Designing a minibinder against a Nudix hydrolase domain-containing protein

The target is a Nudix hydrolase domain-containing protein from Pseudomonadota.

Target sequence: MRERPASRLIVLDGEDRLLLFRFVFRDGALSGEEYWATPGGAVEPGESFAEAAIRELREETGLTCPAAAPEIGERVFPMRLVDGELVLARERFFAVRAGDDPLSRAGWTPHEAEVLAEHRWWPRTELAAPPMQIYPEDVLVLYDAARAAFEGPAGAAGPGDVCR

Starting binder: MTAEEIQALLQPYVEGRDDIRISVEAEELDDGRTKVTLDLTYYEDGEEVLWSETKYLFPPQLNAGSLFNVEEMKRVIIARR

The two are predicted to dock like this:
Amino acid sequence: MRERPASRLIVLDGEDRLLLFRFVFRDGALSGEEYWATPGGAVEPGESFAEAAIRELREETGLTCPAAAPEIGERVFPMRLVDGELVLARERFFAVRAGDDPLSRAGWTPHEAEVLAEHRWWPRTELAAPPMQIYPEDVLVLYDAARAAFEGPAGAAGPGDVCR
Amino acid sequence: MTAEEIQALLQPYVEGRDDIRISVEAEELDDGRTKVTLDLTYYEDGEEVLWSETKYLFPPQLNAGSLFNVEEMKRVIIARR
Repeated sequence: MRERPASRLIVLDGEDRLLLFRFVFRDGALSGEEYWATPGGAVEPGESFAEAAIRELREETGLTCPAAAPEIGERVFPMRLVDGELVLARERFFAVRAGDDPLSRAGWTPHEAEVLAEHRWWPRTELAAPPMQIYPEDVLVLYDAARAAFEGPAGAAGPGDVCR
Repeated sequence: MTAEEIQALLQPYVEGRDDIRISVEAEELDDGRTKVTLDLTYYEDGEEVLWSETKYLFPPQLNAGSLFNVEEMKRVIIARR
């Protein structure tokens, strides 16, 4: 089974709201599918998971991070691609803090422009009882892990810098 | 918390089941987090399936709810009797 590496991001703003994108598929094997998901995408050849995370964030939001994002999770699971191929998906999750600046669509690829409908900053209370499917399904656990990574065990501010 | 202690938290969910295995590894990190890897192995359509989760958790988060908060893992454990 072929591994398919991807990086995902848990992006929290200054009000501890989580960034999610709404995906809407109009054509192809996923036609009719609609869900909210964390930003991210496939790792490119020659790229580390951490590098892919920062690249995908910049492409999808325009945000640039001054420091490396801490890894807060990984999952490995069988996933069926739209062409029917069964792959071993390997996803790593990275936590970043965003500033107050508006997000930018300027870096969207043509495919992203086709399937990405909108973004929204979600408060924790809505993540606990979402009105629509959110991926990853354990997003609330990852949300809490990201907050803890920023705040540290002693209550001091975490090492993460704000991405702008 | 050790891998053995984490395994003990999860054991009641798989006790008496021959069709599901849980394996836990744990590593304490310098920043106070514990890196927990949970492997769930089960059978679907006659084939062995692996689902693996790694979480980086501070001590207040090391509990069964955080370790089993993935709905697919909960569904597999509850449904595989």

Every structure and outcome here is a model's prediction, with no experiment behind it.

1. What happens when the starting binder takes T54Q in strand 3, F58L in a loop, and N69E and V70I in helix 2? Result: The mutant is far less likely to bind, by the model, and is dropped. The original side chains rest against the target's Glu74, Ala148, Val141 and Asp138, respectively. The mutant cannot be placed reliably, so its contacts are unknown and no single substitution can be blamed.

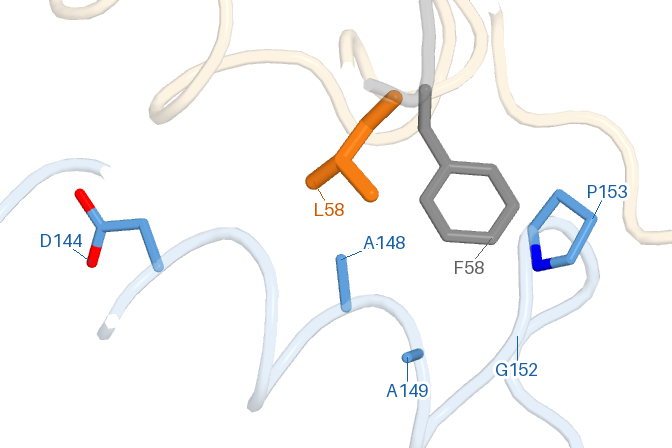
F58L overlaid on the earlier pose near target Ala148 and Ala149, with the old side chain gray, the new one orange and target residues blue. In every panel, a dashed line is a polar contact in that particular model; the text goes by what most predictions agree on, which may be fewer bonds.

2. What does E47I, in strand 3, do to the starting design? Result: It is predicted to bind better and becomes the best design so far. Neither side chain holds a steady contact with the target, although binder Lys55 now reaches target Leu142. Any benefit of trading this charge for a hydrophobic group seems indirect.

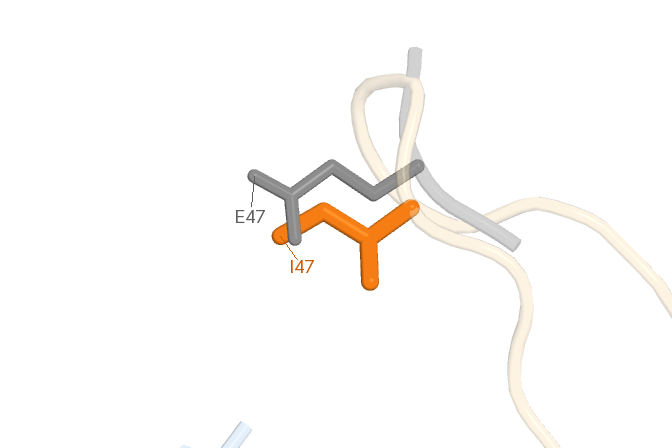
E47I, with the old binder overlaid on the new pose and no target residue near enough to draw.

3. How about A26M in strand 1 with K55L in strand 3? Result: The pair is predicted to be advantageous, and both are kept. Binder Leu55 still touches target Val141 but gives up lysine's salt bridge to Asp138 and its contact with Leu142. Binder position 26 has no steady partner either way, so the contacts leave the gain unexplained.

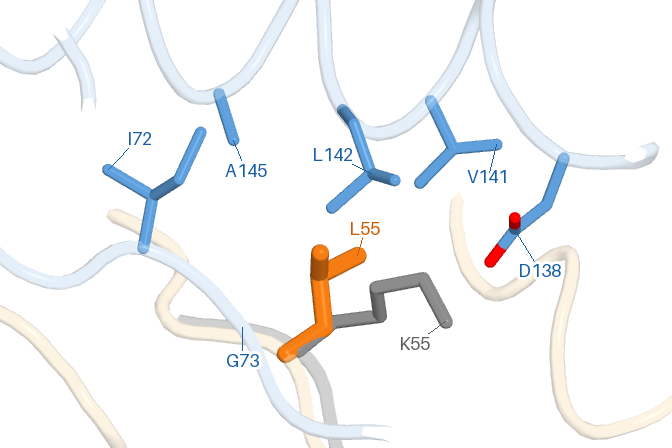
K55L beside target Asp138, Val141 and Leu142.

4. What follows from I47L, L50V and L55F in strand 3, plus F58N in the loop? Result: This mutant scores far below the best design so far and is discarded. Binder position 55 loses target Val141, position 58 loses Ala148, Gly152 and Pro153, and position 50 now only grazes Val76. The backbone hydrogen bond from binder Tyr56 to target Ile72 also goes, suggesting that the interface loosens along its length.

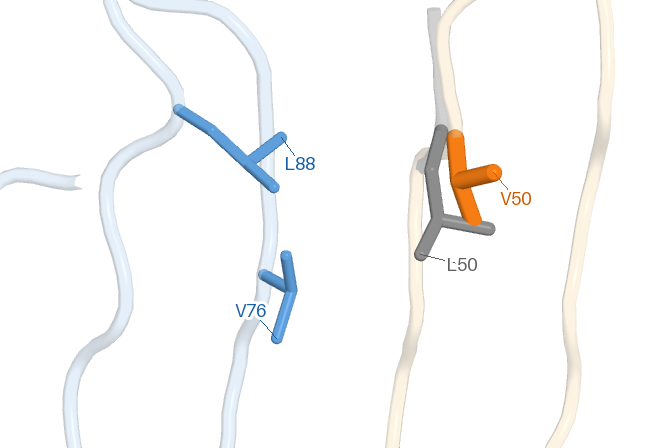
L50V near target Val76 and Leu88.

5. And L50F alone? Result: It is predicted to bind worse, so Leu50 stays. Leucine and phenylalanine both lie against target Val76. The rigid ring may fit that strand surface less comfortably, but the contacts show no clear cause.

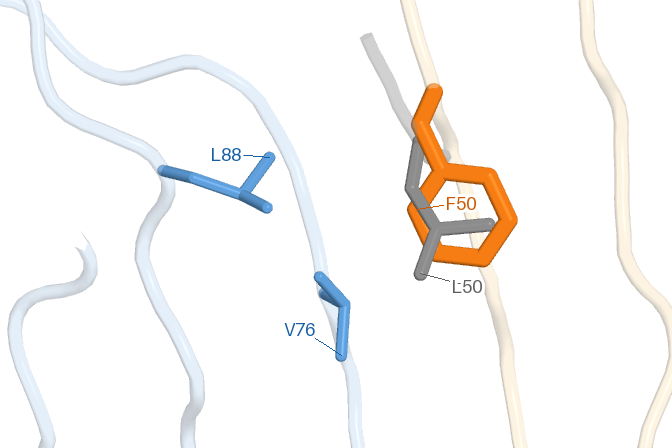
L50F with target Val76 and Leu88.

6. What if Y42W in strand 2 accompanies the reversal I47E? Result: The combination is predicted to be severely damaging and is set aside. Beforehand, binder Tyr42 brushes target Pro78, and binder Ile47 brushes target Met1; afterwards, the model finds no dependable arrangement. Undoing an earlier gain probably contributes, and the larger tryptophan may too.

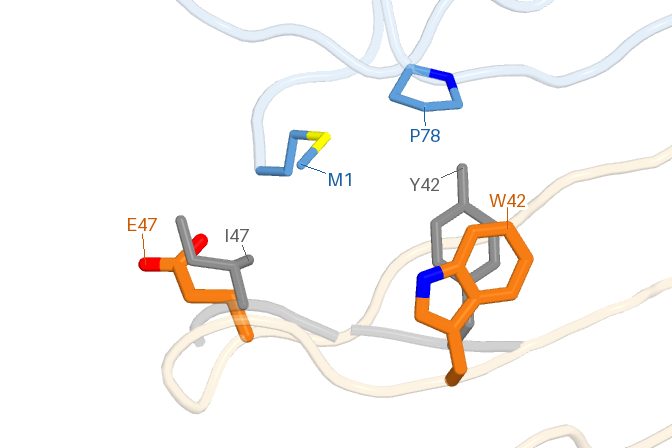
I47E and Y42W overlaid on the earlier pose, near target Met1 and Pro78.

7. Where do I20L in a loop and E72Q in helix 2 lead? Result: The mutant is predicted to bind far better, and both substitutions carry forward. Binder position 20 stays out of contact, while position 72, previously without a steady partner, now skims target Glu137 and Asp138. Removing a negative charge beside these acids plausibly eases repulsion, though E72Q is never tried alone.

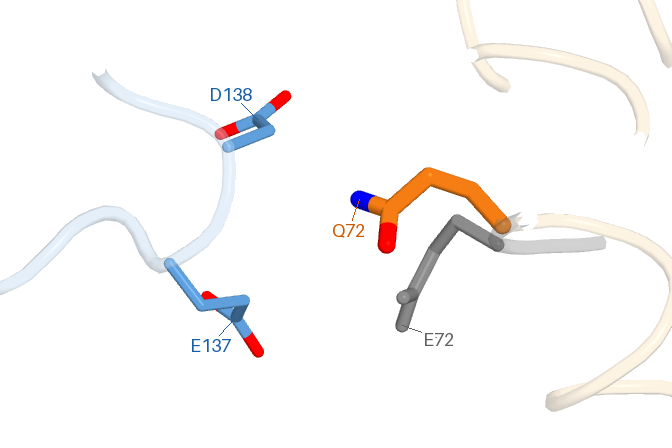
E72Q beside target Glu137 and Asp138.

8. How does the binder respond to R33K and E44P in strand 2, E53L in strand 3 and F68I in helix 2? Result: Binding becomes much less likely, by the model, and none is kept. Binder position 33 loses its hydrogen bond to the backbone of target Glu71, position 68 leaves Asp138 and Val141, and position 53 moves from Arg75 to Asp138. The binder shifts, gaining some contacts but lifting its Phe58 off target Ala148 and bringing its Arg80 near the target's like-charged Arg75. Proline, lacking a backbone NH, may also disturb strand 2.

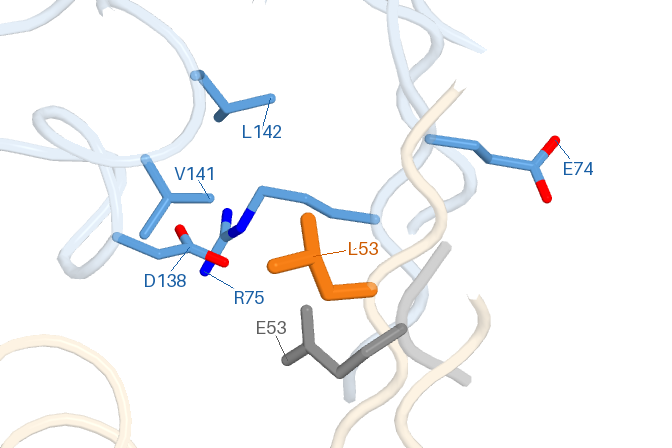
E53L among target Arg75, Asp138 and Leu142.

9. What comes of rewriting a stretch of strand 3 with S52F, E53Q, T54Y and L55P? Result: The mutant is predicted to bind far worse and is dropped. The backbone hydrogen bonds to target Val76 and Glu74 pass from binder positions 52 and 54 to positions 53 and 55. In this different pose, binder Tyr54 faces target Arg75, Glu137 and Asp138. Side chains alternate sides along a strand, so slipping by one residue probably mismatches the two surfaces.

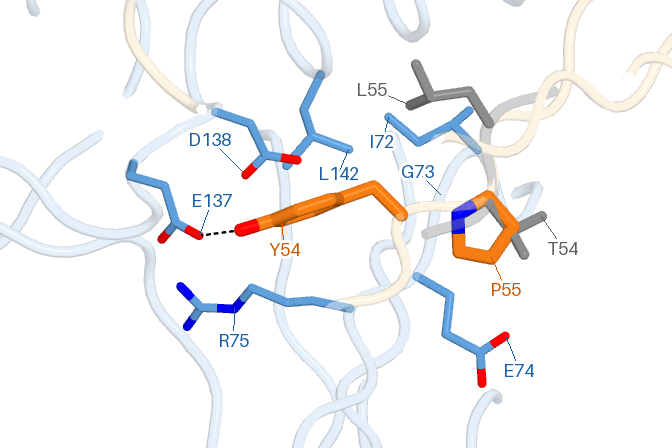
T54Y and L55P near target Glu74, Arg75, Glu137 and Asp138.

10. What about W51Y and T54K in the same strand? Result: The pair scores below the best design so far and is not adopted. Binder Tyr51 keeps the contact with target Phe77 and adds a hydrogen bond to Arg75. Binder Lys54 preserves the backbone pairing with target Glu74 and adds a salt bridge to it, but sits near the target's positive Arg90. That repulsion, or the smaller ring at binder position 51, may outweigh the new bonds.

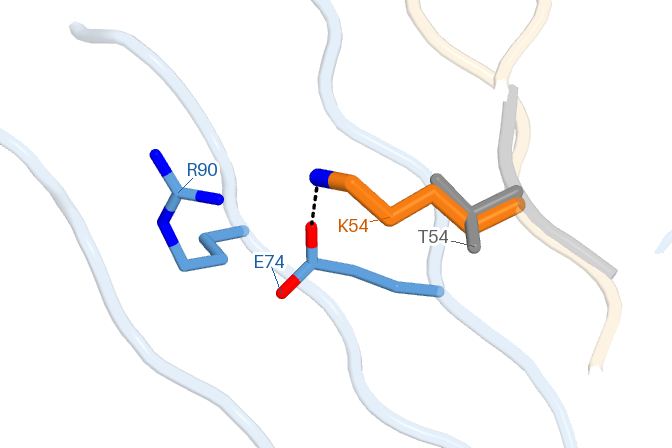
T54K with target Glu74 and Arg90.

11. How do E44L, E53W, T54A and F68G fare together? Result: They are predicted to be tolerated, with little net change, and are not kept. Binder Leu44 settles against target Pro78 and Leu86, and binder Trp53 reaches beyond target Arg75 to Asp138 and Leu142. Meanwhile, binder Ala54 retains only its backbone bond, Gly68 gives up most of phenylalanine's packing, and Trp51 leaves target Phe77. The gains and losses appear to cancel.

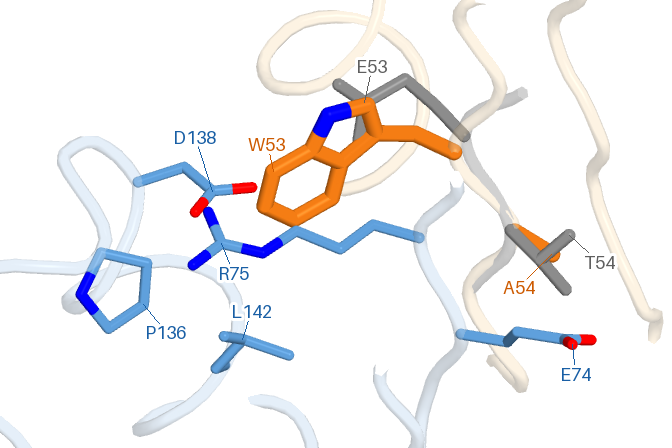
E53W and T54A near target Glu74, Arg75, Asp138 and Leu142.

12. What do two neighboring aromatics, E53Y and T54W, bring? Result: This mutant is far less likely to bind, by the model, and is discarded. Binder position 53 stays against target Arg75. Binder Trp54 keeps the pairing with target Glu74 and spreads onto Glu71, Gly73 and Arg92. The added contacts do not explain the decline, though covering charged groups with a large ring could be costly.

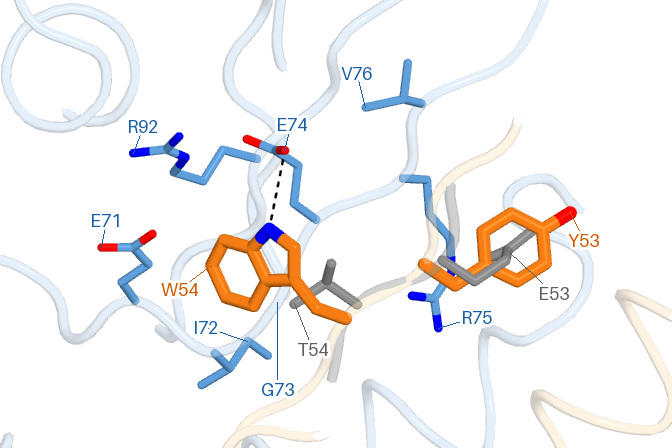
T54W and E53Y among target Glu71, Glu74, Arg75 and Arg92.

13. What is the effect of E44V, E53Q and L55K in the strands, with Q61E in helix 2? Result: The mutant scores above the best design so far and replaces it. Binder Val44 rests on target Leu86, which glutamate only grazed. Binder Lys55 regains target Leu142 and the salt bridge to Asp138, while binder Gln53 removes a negative charge near that aspartate. Binder Asn69 also gains a hydrogen bond to it, although Trp51 leaves target Phe77 and position 61 remains peripheral. Why might lysine suit now, when mutant 3 improved on losing it? Its surroundings are different with the binder's Glu53 and Glu72 gone, but neither mutant isolates its effect.

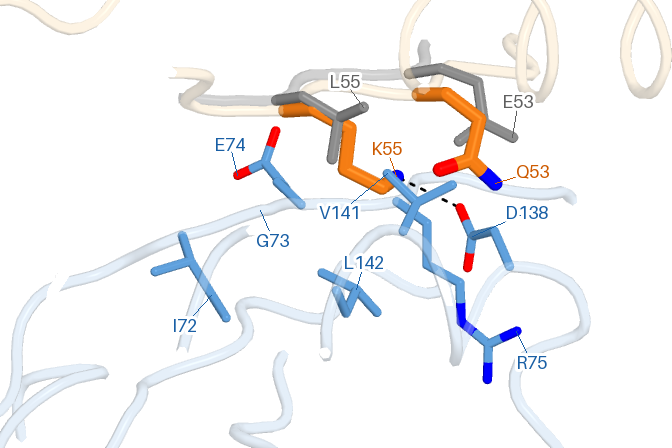
L55K and E53Q near target Arg75, Asp138, Val141 and Leu142.

14. What happens with G32L and R33N in strand 2? Result: The pair is predicted to bind worse and is left behind. The shorter Asn33 of the binder loses arginine's hydrogen bond to the backbone of target Glu71, and binder Thr54 and Gln72 lose packing as well. Binder position 32 has no steady target contact in either form, but replacing glycine could strain the local backbone.

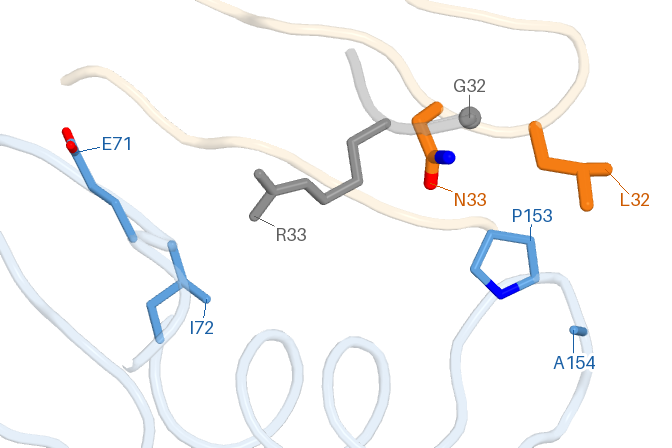
R33N and G32L near target Glu71, Ile72 and Pro153.

15. How does helix 2 take F68R and N69M? Result: The mutant scores about level with the best design so far, which stands. Binder Arg68 keeps target Val141 but loses the ring's contacts with Glu137 and Asp138, and binder Met69 drops the hydrogen bond to target Asp138. New packing elsewhere, including binder Phe58 against target Ala149, may compensate.

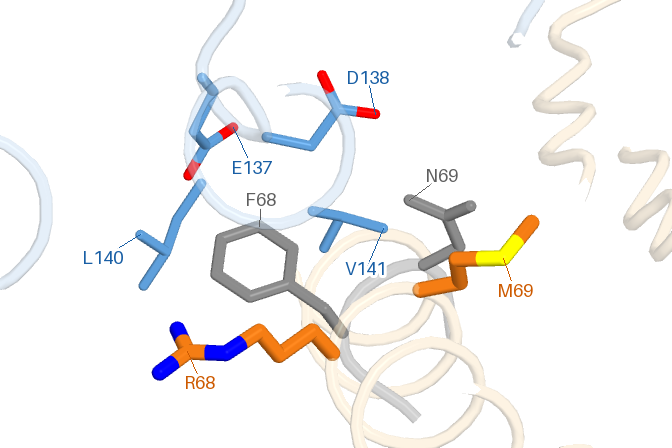
F68R and N69M beside target Glu137, Asp138 and Val141.

16. What if N69M comes with S52A in strand 3 instead? Result: Binding is about as likely as before, by the model, and neither is retained. Binder Ala52 touches target Val76 and bonds to its backbone just as serine does, suggesting that the hydroxyl is dispensable. Binder position 69 again loses its hydrogen bond, while Lys55 and Phe58 gain some packing.

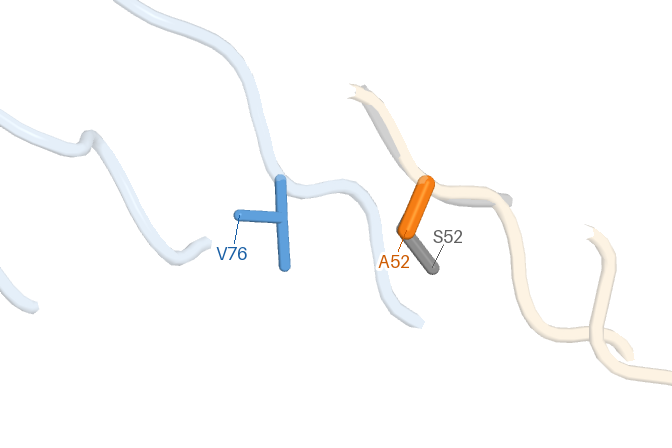
S52A beside target Val76.

17. What do T54V and N69S change? Result: The pair is predicted to be tolerated without real gain, so the design stays as it is. Binder Val54, similar in shape to threonine, preserves both the packing and the backbone bond with target Glu74. Binder Ser69 loses the hydrogen bond to target Asp138, which again appears to matter little.

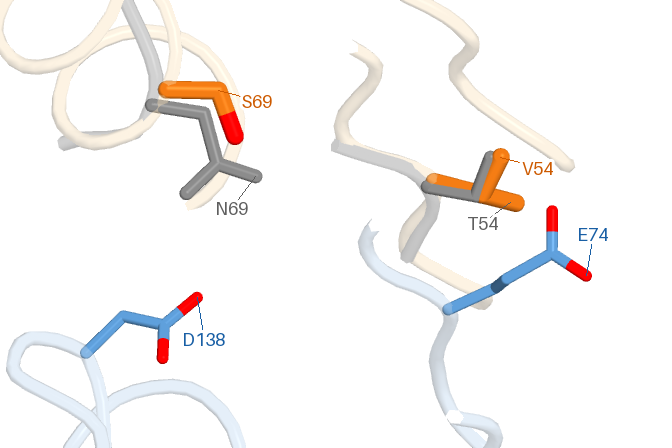
T54V and N69S with target Glu74 and Asp138.

The best design overall is mutant 13, carrying I20L, A26M, E44V, E47I, E53Q, Q61E and E72Q. Its interface is confidently modelled, and it is predicted to bind far better than the start.

Final binder: MTAEEIQALLQPYVEGRDDLRISVEMEELDDGRTKVTLDLTYYVDGIEVLWSQTKYLFPPELNAGSLFNVEQMKRVIIARR

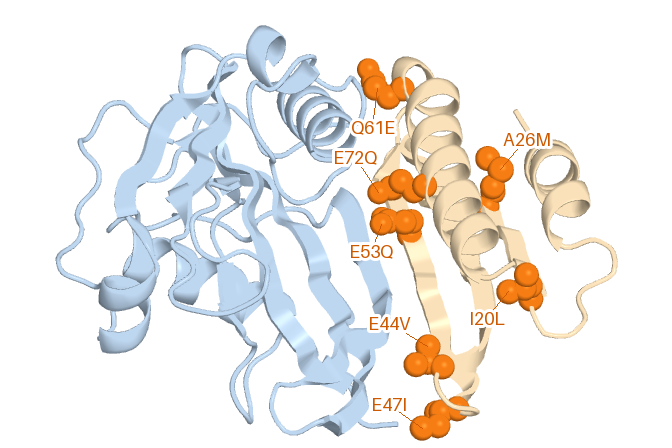
The whole final complex, with the target pale blue, the binder pale orange and side chains that differ from the start as orange spheres.

What, then, does this target want? The predictions favor a binder strand paired in register with the target's, with backbone bonds from binder Ser52, Thr54 and Tyr56 to target Val76, Glu74 and Ile72. Compact side chains suit binder positions 52 and 54. Around them, hydrophobic residues provide packing: binder Val44 on target Leu86, Ile47 on Met1, Val49 on Pro78, Leu50 on Val76 and Phe58 on Ala148. The long binder Arg33 reaches the backbone of target Glu71.

Facing the target's acidic Glu137 and Asp138, the predictions favor neutral or positive side chains, here the binder's Gln53, Lys55, Phe68, Gln72 and Arg75, with latitude at positions 68 and 69. They disfavor phenylalanine at binder position 50. On the weaker evidence of combined substitutions, they also argue against acids near that patch, prolines in the strands, large residues at position 54, and giving up the binder's Arg33 or Phe58.